Biochemist: The target is the ESX secretion-associated protein EspG from Streptomyces: MLDLLSSHPGTPTPGTPAPGLRAEPGATGEEAEMQGHGGDPYPDVTAAGGLVAALRAEAARRGRDVGLPPWATDALAVETTRGYLSVDPAPGERLFRLRVHIPDFGWDIGATDDLGTLVETIATWREGVPYDELGARFGFLDLAGFTGALAAGEPTAAQWAGLLSSAYHRGQRDLLRRLHADGVLRNAFPTMTHRAVRLRVDPMDGASRQVLVHEPDEGRYEFVRVGAPGATWTEVSGDALTAHLRAALYE

The starting design is a 67-residue minibinder: GKLEKFLEILKDKSDDQKEFLRLIVLGDMSKDDVKLLTQKNEDLKQLAKENIDFLNNVVGLSEEDLQ

Computed backbone of the complex, before any changes:
């Protein structure tokens, strides 16, 4: 059985973000629980009553086992012997992002717009098919960062490459580039926590020295050393940012 | 159940709010991360307060954490 390690979100470039799950309670007094409308990129999911229901129905049509017990109504996580798989529909564009979760970290391993392909991938993953065969069978999967991390025990460079090329994290690309340009900080393991970049000194230790950093306005930066006593956000100029982060992580 | 509650909470939320909630539900964000991120974003703090019972059930977030 393969041990799973943290990886970067190696996503294909999704299009413009668009509304995914949208509330549409009564626009008129009698429509009550109205559902999507023109522009709903997930009409099949909506018709099924949600993504769990849609996955279960598609799996049943295909005779495939995606690991959703009959009582599953919770968030979309499928347990496997090599981590949890989760599915996130992109807002506003039909794209199902697939992630594998290992302790402290979720790896973005690909995205597809096809529910059937998603079911086949999940079922095949659950069967324990080797990662190189999975990548060969399902072209939408980007397992290079994940498998590179498993083989080498050095996931950091792969994670930077994935984040820097991610369309999903395009809004943070300038910040990511600034951090990666620093010869010391590029050796810290990066992840995205909402709109903030997390840098950790040890990708295999979720409690190791780490910071969150973000750019609330262009050219203005704030960071915090996570877990420090009295931790609070510190504003810092772009000229001083990398020196402060180096100190927080390594001194 | 929890999926229906989660989807109900997502109604009329911005893309930013939806991503925040999804990261929490999927376990990508710790209680400490939620605490820190809400300190700098009043919109997310209000979102968390409005849904505190749900977030307590998911990640153990308390109203004290949102001070």
């Amino acid at each position: 059985m393969l041990d799973l390690l943290s990886s970067h979100p190696g996503t294909p470039t999704p299009g413009t973000p668009a509304p995914g799950l949208r509330a549409e309670p009564g626009a008129t007094g009698e429509e009550a629980e109205m559902q999507g409308h023109g522009g709903d990129p997930y009409p099949d999911v909506t018709a099924a009553g949600g993504l769990v229901a849609a996955l279960r129905a598609e799996a049943a049509r295909r005779g495939r086992d995606v690991g959703l017990p009959p009582w599953a109504t919770d968030a979309l996580a499928v347990e496997t012997t090599r981590g949890y798989l989760s599915v996130d529909p992109a807002p506003g564009e039909r794209l199902f992002r697939l992630r594998v979760h290992i302790p402290d970290f979720g790896w973005d391993i690909g995205a597809t717009d096809d529910l059937g392909t998603l079911v086949e991938t999940i079922a095949t993953w659950r069967e324990g098919v080797p990662y190189d065969e999975l990548g060969a069978r399902f072209g939408f999967l980007d397992l290079a960062g994940f498998t590179g991390a498993l083989a080498a025990g050095e996931p950091t460079a792969a994670q930077w490459a994935g984040l820097l090329s991610s369309a999903y994290h395009r809004g943070q690309r300038d910040l990511l580039r600034r951090l990666h340009a620093d010869g010391v900080l590029r050796n810290a393991f990066p992840t995205m926590t909402h709109r903030a970049v997390r840098l950790r000194v040890d990708p295999m230790d979720g409690a190791s020295r780490q910071v969150l950093v973000h750019e609330p306005d262009e050219g203005r930066y704030e960071f915090v050393r996570v877990g420090a006593p009295g931790a609070t956000w510190t504003e810092v100029s772009g000229d001083a940012l990398t020196a402060h982060l180096r100190a927080a992580l390594y001194e | 159940g929890k999926l229906e509650k989660f989807l109900e909470i997502l109604k009329d939320k911005s893309d930013d709010q939806k991503e925040f909630l999804r990261l929490i539900v999927l376990g990508d964000m710790s209680k400490d991360d939620v605490k820190l991120l809400t300190q700098k974003n009043e919109d997310l703090k209000q979102l968390a307060k409005e849904n505190i019972d749900f977030l307590n059930n998911v990640v153990g977030l308390s109203e004290e954490d949102l001070q």

How does it sit on the target?

Structural biologist: Mainly through its second and third helices. On helix 2, D16, E19, F20 and L23 gather around target H194, and both acids pair with target R195. In the following loop, D28 reaches target R99 and H101. On helix 3, D33 and K40 form salt bridges with target R198 and E222, while L36, Q39 and K40 lie against target W233. All structures and binding outcomes here are computed, not measured. Each candidate is compared with the reference, the best design up to that point.

Biochemist: If L23E is the only difference from the start, does binding stay the same?

Structural biologist: No, predicted binding increases greatly. The leucine simply rests against target H194. Glutamate keeps that contact and hydrogen-bonds to both the histidine and its backbone, although binder E19 gives up its own bond to that residue. A polar partner seems to suit this loop better. This candidate becomes the reference.

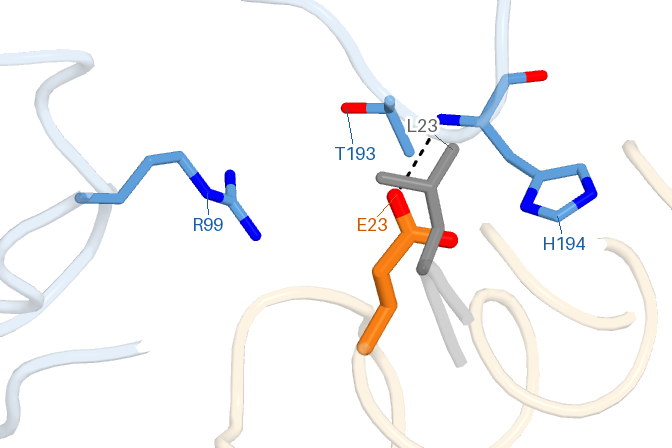
L23E is shown near target R99, T193 and H194, with the old side chain gray, the new one orange and target residues blue. These views use one predicted model apiece and draw its polar contacts as dashes; some don't hold up in repeat predictions, and the text doesn't count them.

Biochemist: Are L3I, E4D and R22L together good or bad news for binding?

Structural biologist: Bad news: predicted binding is far weaker. In the reference, L3 on helix 1 touches target L5, E4 has no stable partner, and R22 on helix 2 pairs with target D88. The candidate cannot be placed reliably, so there are no new contacts to explain the decline.

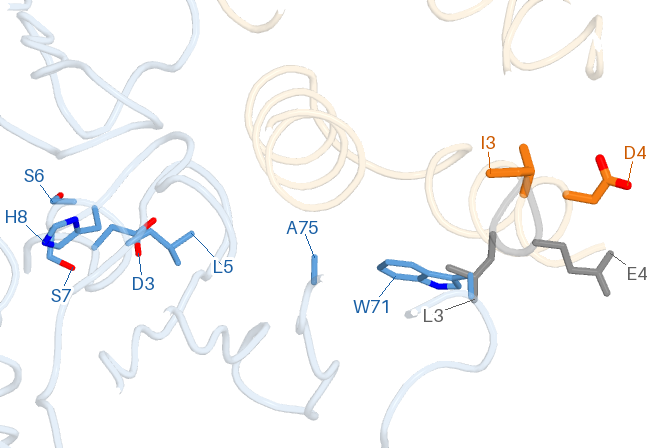
L3I and E4D are shown with target L5, W71 and A75.

Biochemist: True or false: L7Y with L37F strengthens binding.

Structural biologist: True, predicted binding improves. On helix 1, position 7 moves from target D74 and A75 to W71, A72 and T73. On helix 3, L37 only grazes target T193, H194, A196 and W233, whereas phenylalanine settles against them and L212 as the binder shifts. The larger rings probably fill space better, though their contributions cannot be separated. Both are carried forward.

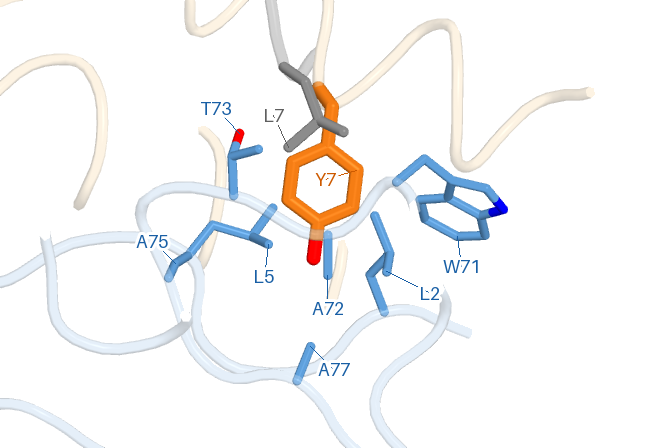
L7Y is shown with target W71, A72, T73 and A75.

Biochemist: Is binding worse or better with K18R and F20H?

Structural biologist: Much worse, by prediction. Arginine preserves the lysine's salt bridge to target D74, but histidine loses the phenylalanine's contact with target H194. The binder shifts, and D16, also on helix 2, lets go of target H194 and R195. A hydrophobic ring at 20 may steady this cluster, but the pair does not isolate it.

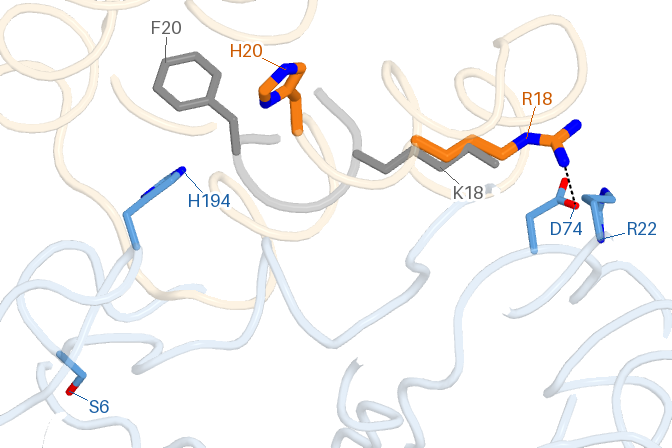
K18R and F20H are shown with target D74 and H194.

Biochemist: If we introduce E19Y, should we expect an improvement?

Structural biologist: No, expect a large decline. Tyrosine lies against target H194 and R195 but cannot replace the glutamate's salt bridge to R195. Its helix 2 neighbors D16 and E23 also lose hydrogen bonds to target H194 as the binder moves. E23 gains a salt bridge to target R97, apparently too little compensation.

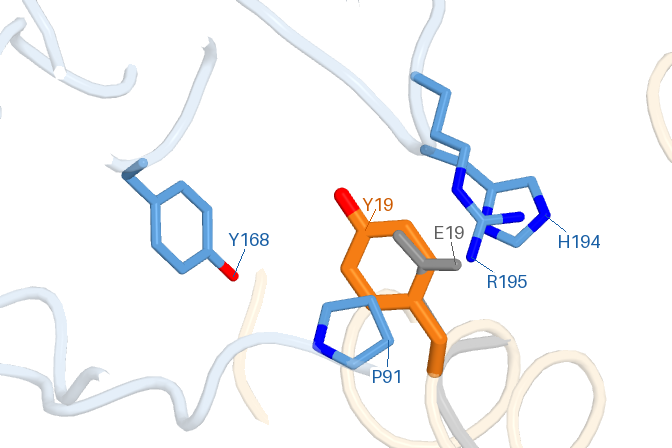
E19Y is shown with target Y168, H194 and R195, the old binder laid onto the new pose.

Biochemist: With D15N, D16Q and L36F as the only differences, does binding stay the same?

Structural biologist: No, it is predicted to fall sharply. Position 15 has no lasting contact either way, and F36 keeps the leucine's partners, target V224, V226, A231 and W233. The clearest loss is at 16, where glutamine merely brushes target H194, giving up the hydrogen bond to it and the salt bridge to R195. Removing that charge is a plausible cause, though the bulkier F36 may contribute.

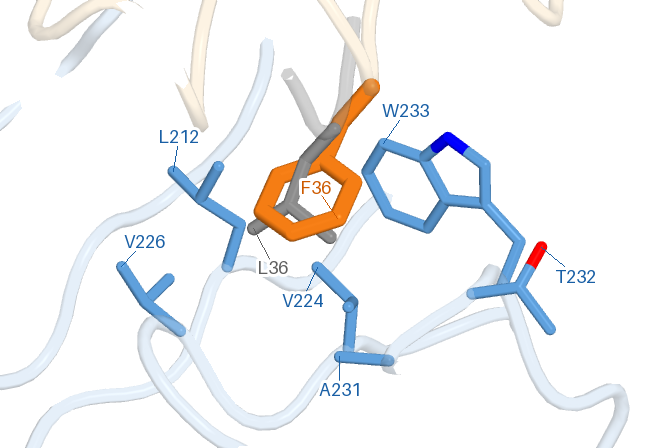
L36F is shown with target V224, V226, A231 and W233.

Biochemist: Are L10S, R22L and L36A good or bad news?

Structural biologist: Good news: modelled binding improves. Position 10 goes from no stable contact to skimming target A75. A36 gives up some packing but retains its contact and backbone hydrogen bond with target W233. R22L sacrifices the salt bridge to target D88, yet removes a positive charge beside target R97. In the shifted pose, binder E19 and E23 gain salt bridges to target R97 and R99, so relieving repulsion may help. R22L also belongs to the earlier, much weaker trio, so it cannot take the credit alone. All three substitutions enter the reference.

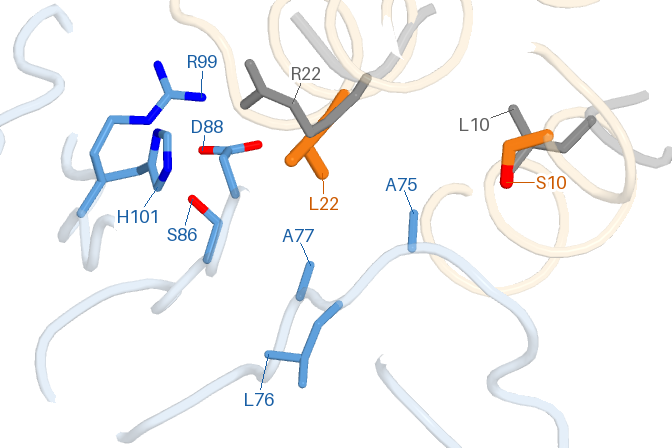
R22L and L10S are shown with target A75, S86, D88 and R99.

Biochemist: True or false: K18T strengthens binding.

Structural biologist: False; predicted binding is essentially unchanged. Lysine lies along target D74 and A75, while the shorter threonine hardly reaches A75. That packing appears dispensable, and the reference stays as it is.

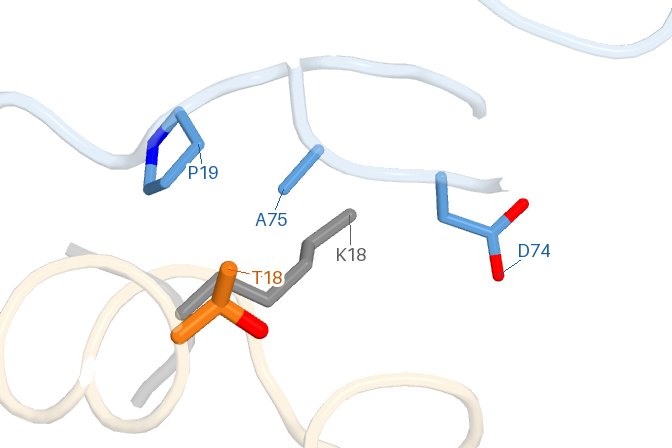
K18T is shown with target D74 and A75.

Biochemist: Is binding worse or better with L26Q and D28E?

Structural biologist: Worse in the prediction, with a different pose. L26 covers target Y84 and H101, whereas glutamine only grazes target D88 and R99. In the loop, E28 still pairs with target R99, but loses the aspartate's hydrogen bonds to H101 and R198 and approaches the negatively charged target D88. Side-chain length may matter here as well as charge.

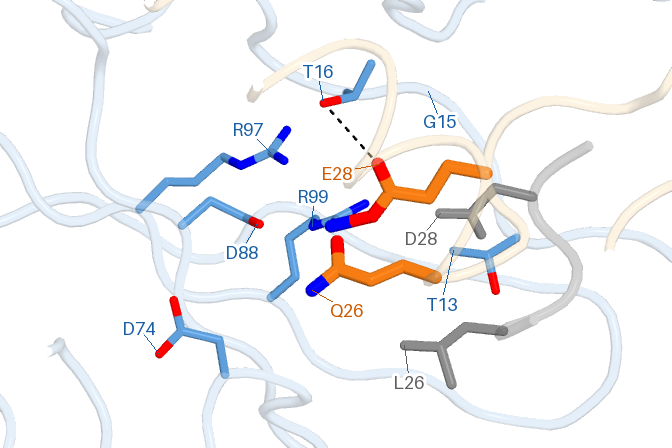
D28E and L26Q are shown with target D88, R97 and R99.

Biochemist: Should we expect E23Y to improve the binder?

Structural biologist: No, expect a decline. Tyrosine hydrogen-bonds to target D88, R97 and R99, but abandons the glutamate's bonds to H194 and its salt bridge to R99. Binder E19 also loses its pairing with target R97. Unlike leucine or tyrosine, glutamate can both bond to the histidine loop and balance the nearby positive charge, which probably explains its advantage.

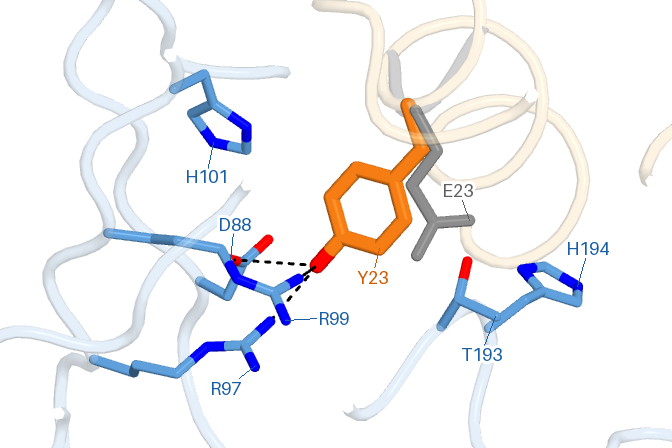
E23Y is shown with target D88, R97, R99 and H194.

Biochemist: If K40I is the only difference, does binding stay the same?

Structural biologist: Yes, it is predicted to stay about the same. Isoleucine loses the salt bridge to target E222 but still leans on W233, suggesting that this charge pair on helix 3 adds little. The reference keeps K40.

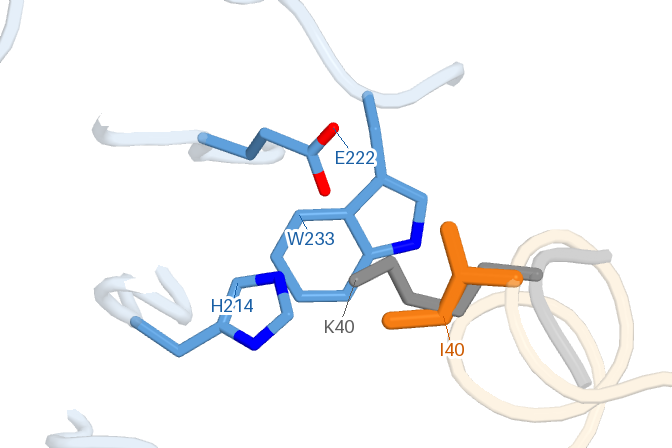
K40I is shown with target H214, E222 and W233.

Biochemist: Are E4K, F37V and K40Y good or bad news?

Structural biologist: Bad news, with a large predicted loss. Position 4 still touches target W71, and Y40 trades target E222 for H214 while keeping W233. Valine, however, scarcely reaches target H194, where F37 spans T193, H194, A196 and L212. Binder F20, E23 and M29 lose contacts with that histidine too. Since K40I loses the same salt bridge harmlessly, the smaller side chain at 37 is my main suspect.

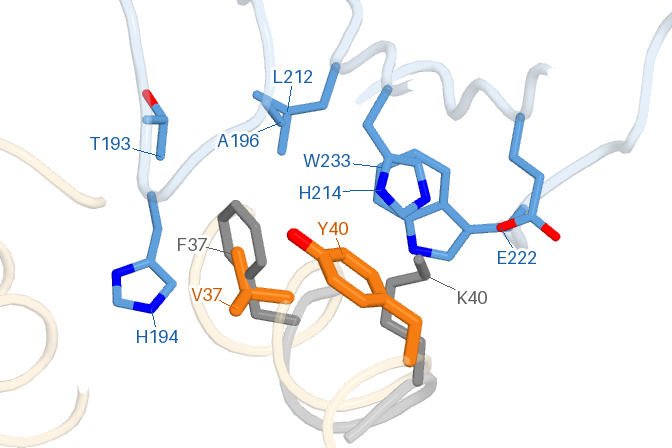
K40Y and F37V are shown with target H194, L212, H214 and W233.

Biochemist: True or false: K18R with D28Y strengthens binding.

Structural biologist: False; computed binding gets weaker. R18 leaves target D74 and A75. Y28 keeps the hydrogen bonds to target H101 and R198 but loses the salt bridge to R99, and binder E19 and E23 lose theirs to target R97 and R99. Given the tolerance for K18T, the missing acid at 28 seems the likelier cause.

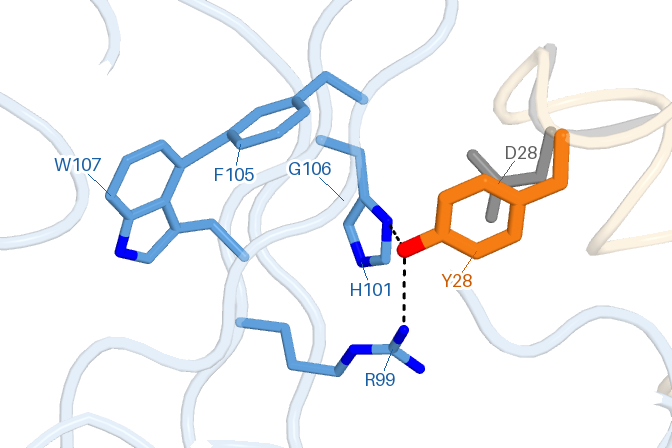
D28Y is shown with target R99, H101 and F105.

Biochemist: Is binding worse or better with Y7F and L26A?

Structural biologist: Neither; the prediction is about level. Phenylalanine loses the tyrosine's hydrogen bonds to the backbone of target A75 and A77, but stays against W71 and A72 and gains a backbone bond to T73. Alanine, like leucine, touches target Y84 and H101. The retained packing may be enough. Neither substitution is kept.

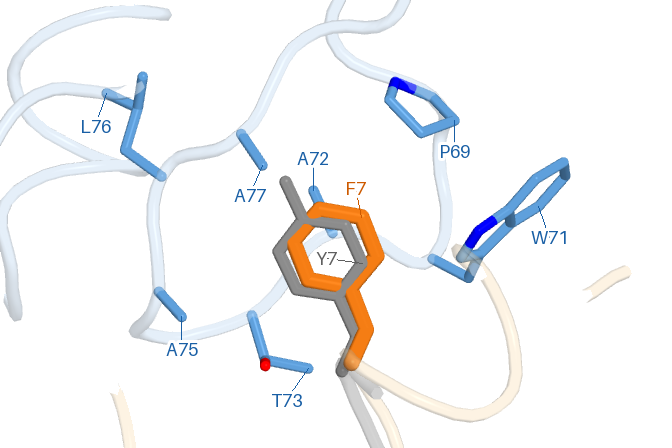
Y7F is shown with target W71, A72, T73, A75 and A77.

Biochemist: If we introduce D16Q and F37L, should we expect an improvement?

Structural biologist: No, expect weaker binding. Glutamine again loses the aspartate's links to target H194 and R195. Leucine reaches target H194 and L212 but no longer T193 or A196, and helix 1 loses some packing as the binder shifts. Either substitution could be responsible.

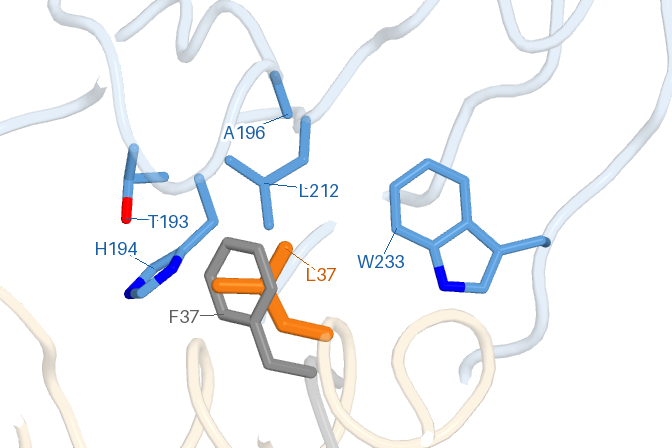
F37L is shown with target T193, H194, A196 and L212.

Biochemist: With E4L alone, does binding stay the same?

Structural biologist: Yes, modelled binding hardly changes. Either side chain rests on target W71, so the charge seems unimportant there. Binder K18 slips off target D74 at no evident cost. The reference keeps E4.

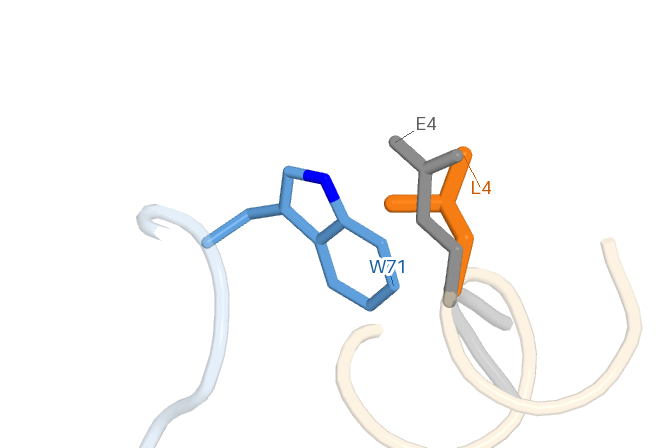
E4L is shown with target W71.

Biochemist: Are F20S, Q39Y and K40R good or bad news?

Structural biologist: Bad news: expected binding drops steeply. None of the new side chains holds a stable contact. Position 20 loses target H194, position 39 its hydrogen bonds to target A231 and T232, and position 40 both target E222 and W233. Binder D16 and E19 also loosen from target H194, echoing the F20H candidate, though the losses on helix 3 may matter too.

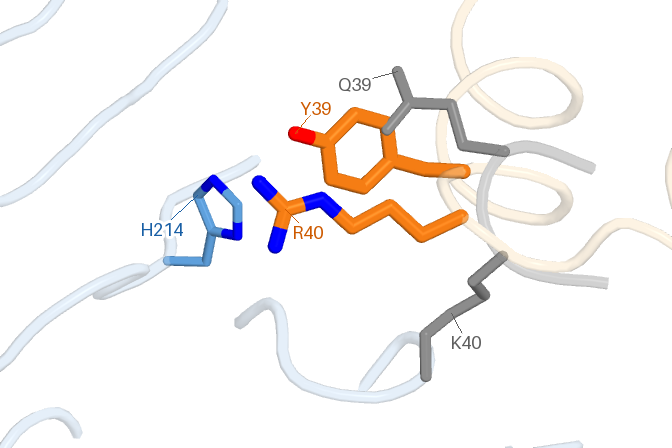
Q39Y and K40R are shown with target H214, the old binder laid onto the new pose.

Biochemist: Which design is best overall?

Structural biologist: The one carrying L7Y, L10S, R22L, E at position 23 from L23E, L36A and L37F. It is predicted to bind far better than the start, with a confidently modelled interface: GKLEKFYEISKDKSDDQKEFLLEIVLGDMSKDDVKAFTQKNEDLKQLAKENIDFLNNVVGLSEEDLQ

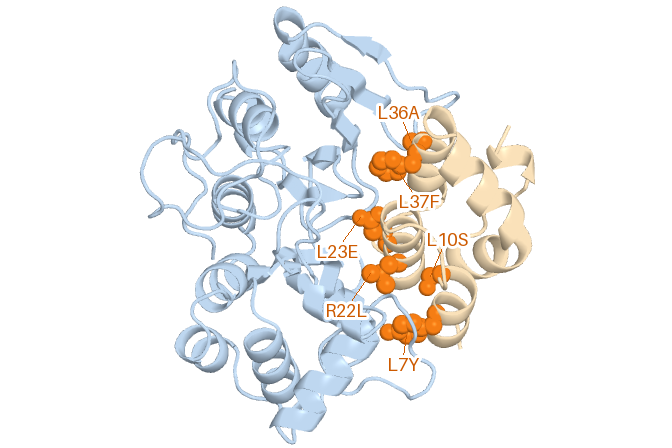
The whole final complex is shown with the target pale blue, the binder pale orange and side chains that differ from the start as orange spheres.

Biochemist: What does this target want from a binder?

Structural biologist: The predictions favor acids and aromatic rings around target H194 and the nearby arginines. Single substitutions give the clearest support to binder E19, facing target R97 and R195, and E23, linking target H194 and R99. Combined substitutions suggest keeping short acids at binder positions 16 and 28, and phenylalanines at 20 and 37 against the histidine loop.

Farther out, the favored designs place an aromatic ring at 7 against target W71 and a backbone hydrogen bond from 36 to target W233, for which alanine suffices. The binder tolerates leucine at 4, threonine at 18, isoleucine at 40 and, alongside Y7F, alanine at 26.

The predictions argue against replacing the central acids with neutral side chains, even ones that offer hydrogen bonds. More tentatively, they argue against shrinking F20 or F37, lengthening D28, or placing a positive charge beside target R97.